Substitutions in a nanobody designed against a cupin protein

The target is a cupin domain-containing protein from Chloroflexota.

Target sequence: MKPGDVIPKPWGSEHIVDLNEAYCIKYLRIRRGQRLSKQYHEQKRETMLLVRGHALLNLTDERGPRDIVMEFGEPYMVEPGTVHRIEGMSTEPAVILEVSTPELEDVVRLQDDYGR

Starting nanobody (both chains are numbered sequentially): QVQLQESGGGTVQPGGSLKLSCSAAPEIISRLKIMGWFRQAPGQEREFVAGILLSGDIPYYADSVKGRFTISRDNAMNAVYLQMNSVKAEDTAVYYCAAKKSSNSFTSAEAYDYWGQGTQVTVSS

All structures here are computed, so read every effect on binding as a prediction, not a measurement.

The first trial makes S103M and N104I in the binder's CDR3. This variant is predicted to bind the target far worse. Ser103 only grazes the target's Val69, while Asn104 forms a backbone-to-backbone hydrogen bond with it. With methionine and isoleucine, no reliable binding pose emerges. The bulkier pair may disturb the loop's fit against the target strand, and you keep the starting design.

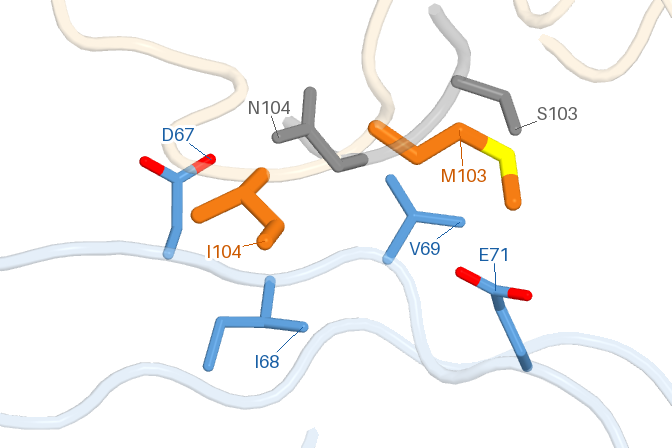
S103M and N104I near the target's Asp67, Ile68, Val69 and Glu71, with old side chains gray, new ones orange and target residues blue. These views use one predicted model apiece and draw its polar contacts as dashes; the discussion ignores those that don't recur across predictions.

The next trial pairs Y60I in CDR2 with F106Y in CDR3. The bottom line is much poorer predicted binding. Tyr60 rests on the target's Leu56 and Glu87 and hydrogen-bonds to the latter, which an isoleucine side chain cannot do. Phe106 lies against the target's Leu56, Val69 and Met89, a greasy patch that may not welcome a hydroxyl. The variant's placement is uncertain, and either change could be responsible.

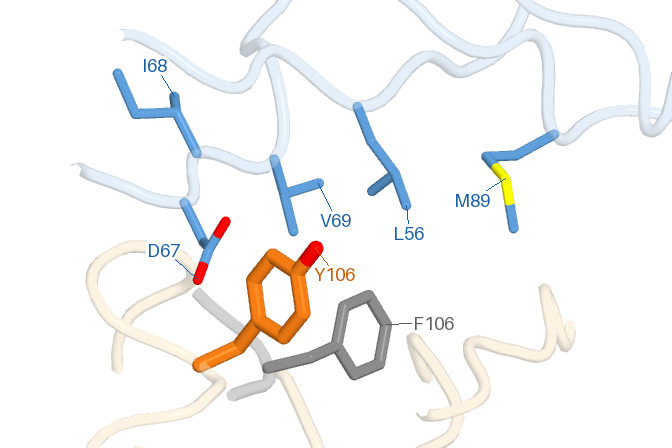
F106Y beside the target's Leu56, Val69 and Met89.

When you put I58V in CDR2 together with F106L, predicted affinity falls steeply. Ile58 touches the target's His54 and Met89, so both substitutions shrink side chains that meet Met89. No dependable pose is found. Perhaps too much packing is lost at once in this setting, so the pair is dropped.

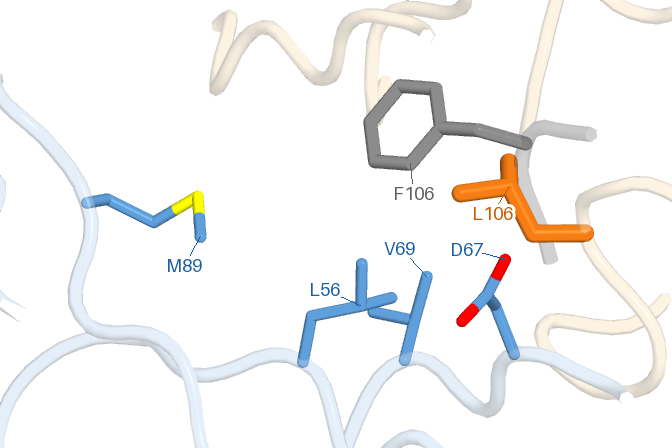
F106L with the target's Leu56, Asp67, Val69 and Met89.

Combining I58Y with T107E in CDR3 gives a large predicted loss of affinity. Thr107 hydrogen-bonds to the target's Asp67, and glutamate would bring a like charge to that spot. Tyrosine also needs more room than Ile58 beside the target's His54 and Met89. Both explanations are inferences, since the variant has no well-defined pose.

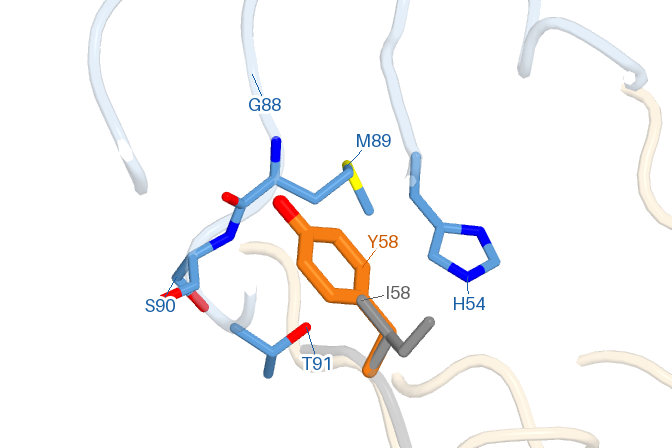
I58Y near the target's His54, Met89 and Ser90, with the variant laid onto the earlier design's pose.

With Y60L and T107L, predicted engagement of the target is greatly reduced. The substitutions remove the hydroxyls facing the target's Glu87 and Asp67, and the model cannot settle on a placement. Leucine can pack but offers an acid no side-chain hydrogen bond, a plausible reason for the loss. The starting nanobody remains the best design so far.

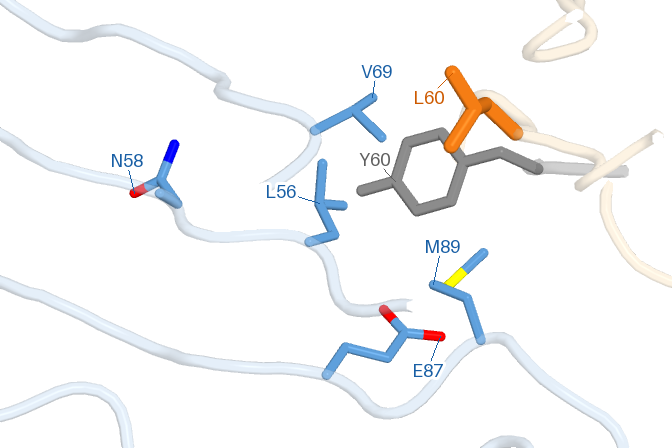
Y60L near the target's Leu56, Glu87 and Met89.

If you make N104D, S105G, F106L and S108T together in CDR3, predicted binding goes up. Asp104 trades the backbone bond to the target's Val69 for a salt bridge with its Arg66. Where Ser105 leaned on the target's Asp67, Gly105 pairs with it backbone to backbone, as does Leu106. That leucine still covers the target's Leu56 and Val69 but gives up Met89. Ser108 barely reached Asp67, and Thr108 has no lasting contact.

Elsewhere, the binder's Lys33 gains a salt bridge to the target's Glu71, and its Leu53 meets Val69 and Met89. A framework salt bridge from Asp63 to the target's Arg35 disappears, along with Thr107's backbone bond to Asp67. The loop seems to have reseated along the strand, though no single substitution can take the credit. You carry all four forward.

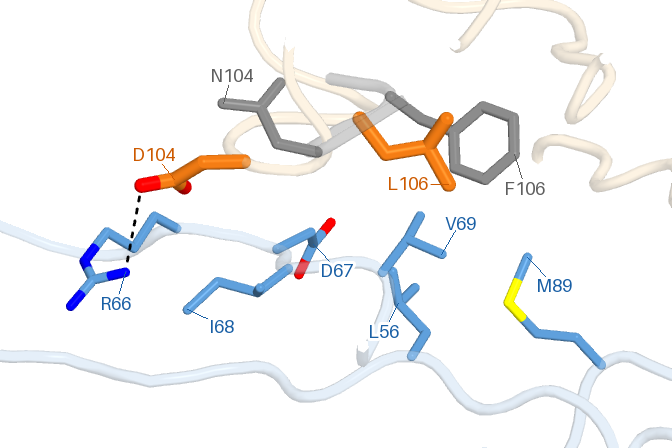
F106L and N104D among the target's Leu56, Arg66, Asp67 and Val69.

The following trial adds Y60N and G105R. This variant probably binds far worse, according to the model, which finds no convincing pose. Asparagine is likely too short to replace Tyr60 across the target's Leu56, Glu87 and now Met89. Arginine may crowd Gly105's backbone pairing with Asp67, and it brings positive charge near the target's Arg66. Neither is kept.

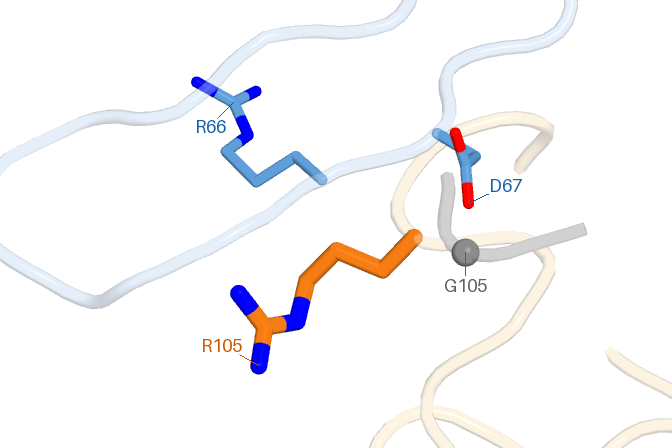
G105R beside the target's Arg66 and Asp67.

For I58V with S103T, the verdict is improved predicted binding. Val58 retains contact with the target's His54 and Met89 and adds Ser90. Ser103 has by now taken up two hydrogen bonds to the backbone of the target's Val69. Thr103 preserves both and still packs against Val69 and Glu71, though it loses serine's hydrogen bond to Glu71. The binder's Asp104 also reaches the target's Ile68, while Leu53 leaves Met89.

This becomes the best design so far. Notice that it contains both I58V and F106L, which fared badly on the starting design. Their effect evidently depends on the surrounding residues.

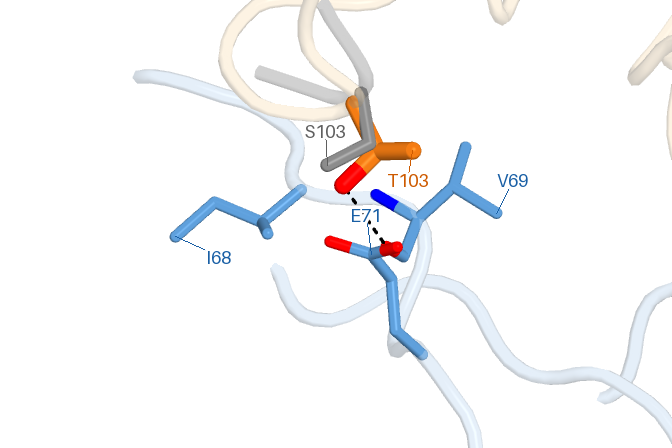
S103T alongside the target's Ile68, Val69 and Glu71.

When you introduce V58H, Y60F, T103S and D104Y, predicted affinity drops sharply. Phenylalanine lacks the hydroxyl that bonds to the target's Glu87, and tyrosine lacks the charge that pairs with Arg66. Histidine enlarges position 58, while serine merely restores a residue tolerated before. With four changes and no trustworthy pose, the lost polar links are only suspects. You discard the set.

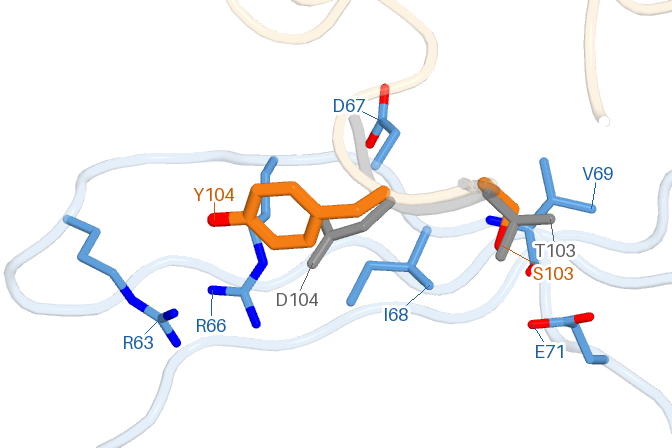
T103S and D104Y near the target's Arg66, Ile68, Val69 and Glu71, with the variant overlaid on the earlier design's pose.

Y60R plus T107V yields a large predicted loss. Arg60 forms a salt bridge with the target's Glu87 but gives up tyrosine's packing, and the binder's Leu106 also loses the target's Leu56. Val107 resembles threonine in shape but lacks its hydroxyl, and it scarcely meets Asp67. The new salt bridge apparently cannot make up for these losses, and you keep neither change.

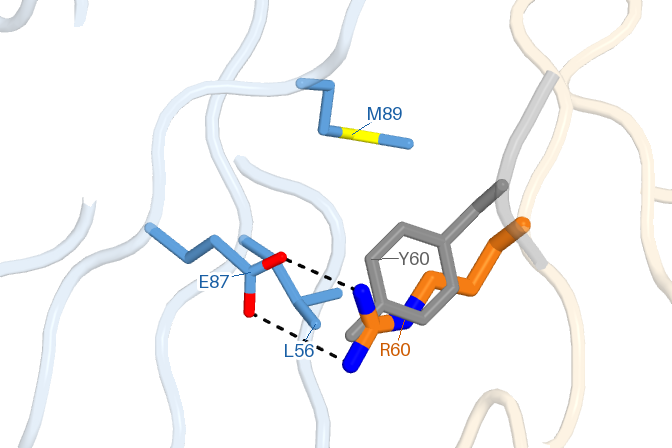
Y60R with the target's Leu56, Glu87 and Met89.

The predicted effect of G105T and E110G, both in CDR3, is much weaker engagement. Thr105 keeps the backbone bond to the target's Asp67, and position 110 makes no steady contact either way. However, the binder's Tyr60 leaves Glu87 for Val69, and Asp104 loses the target's Ile68. A change in loop shape may have shifted the whole binder. The pair is set aside.

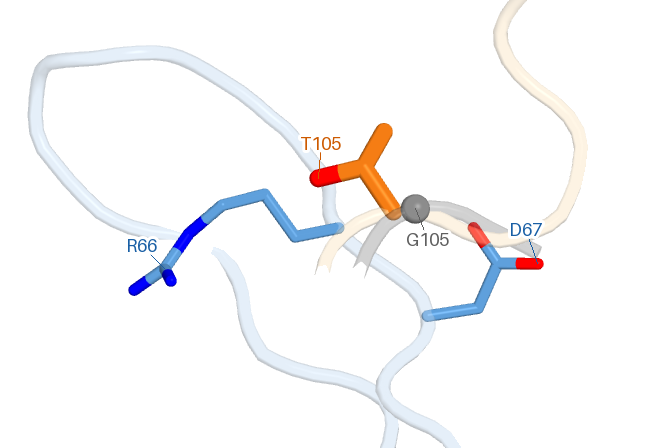
G105T next to the target's Arg66 and Asp67.

If you make D104V and T107Y, predicted binding goes far down. Val104 lies against the target's Arg66 and Ile68 but cannot form a salt bridge. Tyr107 packs against Leu56 and Asp67 without threonine's hydrogen bond. The binder's Tyr60 again moves from Glu87 to Val69, and Val58 loses Met89. Extra packing seems a poor trade for the polar links, so the best design so far stands.

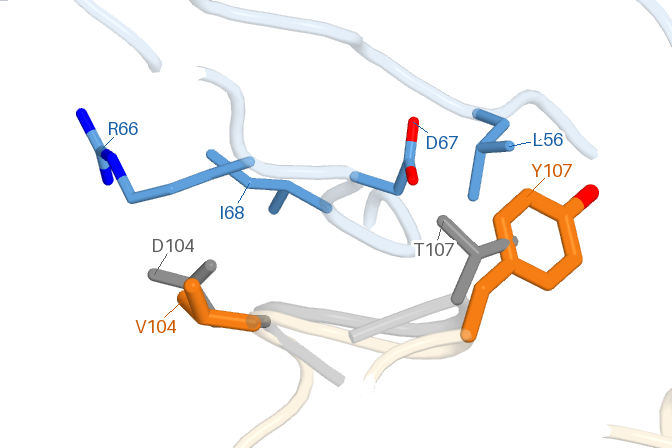
D104V and T107Y near the target's Leu56, Arg66, Asp67 and Ile68.

The variant with G56A in CDR2 and K100L in CDR3 is predicted to bind better. The binder's Gly56 has no steady contact, and Ala56 just brushes the target's His54. Neither lysine nor leucine at position 100 engages the target consistently. The contacts do not explain the gain, though the loops may be better supported. You carry both forward.

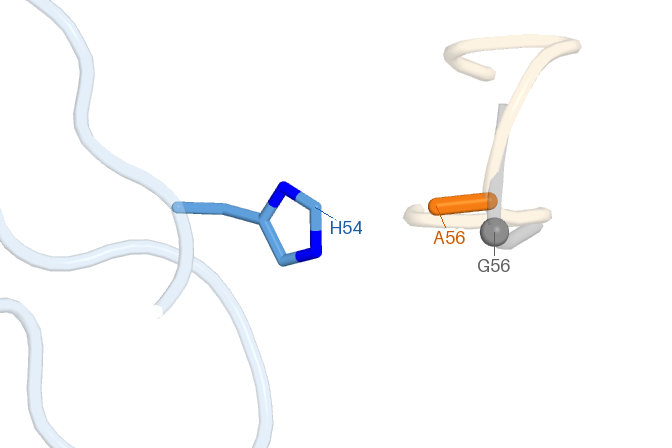
The binder's G56A near the target's His54.

Another trial combines I34L in CDR1 with V58H, T103Y and D104S. The upshot is far poorer predicted binding. Leu34 packs more fully against the target's Val69, and His58 swaps packing on Met89 for a hydrogen bond to its backbone. Tyr103 gains a bond to Glu71 but loses threonine's side-chain bond to Val69. Ser104 gives up the Arg66 salt bridge, and the binder's Lys33 and Tyr60 lose their links to Glu71 and Glu87. Those losses likely outweigh the additions, and none of the four is kept.

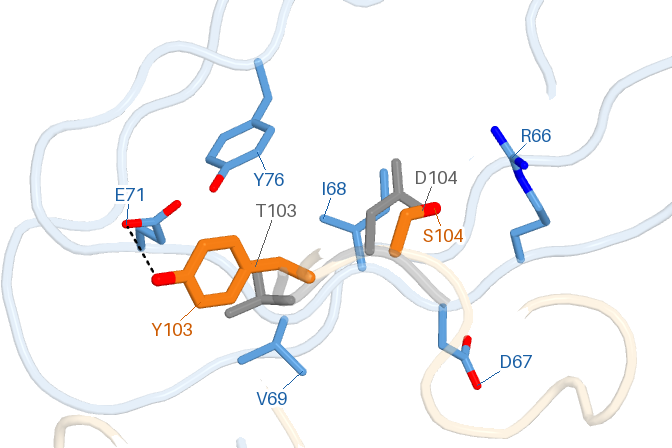
T103Y and D104S near the target's Arg66, Ile68, Val69 and Glu71.

When you put in S30A, in CDR1, with E110G, predicted affinity holds about level. Neither position has steady target contact before or after. This hints that G105T caused the earlier loss alongside E110G, although the background differs. The best design so far is unchanged.

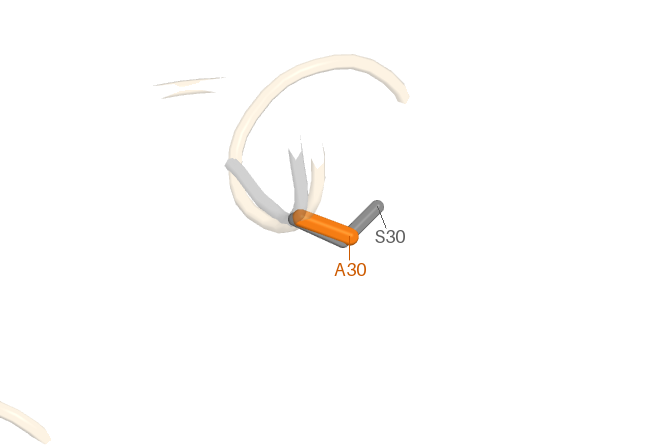
S30A, with no target residue close enough to be drawn.

The best design overall carries G56A, I58V, K100L, S103T, N104D, S105G, F106L and S108T. It is predicted to bind far better than the start, with a confidently modeled interface.

Final sequence: QVQLQESGGGTVQPGGSLKLSCSAAPEIISRLKIMGWFRQAPGQEREFVAGILLSADVPYYADSVKGRFTISRDNAMNAVYLQMNSVKAEDTAVYYCAALKSTDGLTTAEAYDYWGQGTQVTVSS

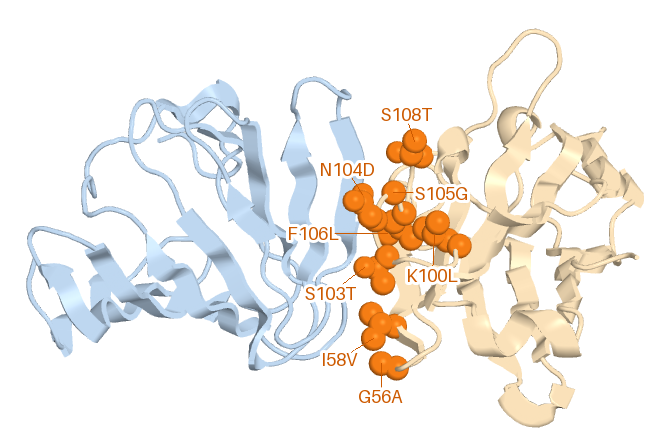
The final complex, with the target pale blue, the binder pale orange and side chains that differ from the start as orange spheres.

For this target, the predictions favor a CDR3 that pairs with the strand from Arg66 to Val69. Give the binder a small hydroxyl side chain at 103 for Val69's backbone, aspartate at 104 for Arg66, glycine at 105, leucine at 106 for the hydrophobic Leu56 and Val69, and threonine at 107 for Asp67. Keep Tyr60, whose ring packs while its hydroxyl bonds to the target's Glu87. Support these with Lys33 opposite Glu71, Leu53 against Val69, and a compact hydrophobic residue at 58 against His54 and Met89.

The predictions discourage bulky residues at binder positions 58, 103 and 105, removing the charge of Asp104, and replacing Tyr60 or Thr107. Because every substitution comes in a group, treat these as patterns across variants rather than isolated effects.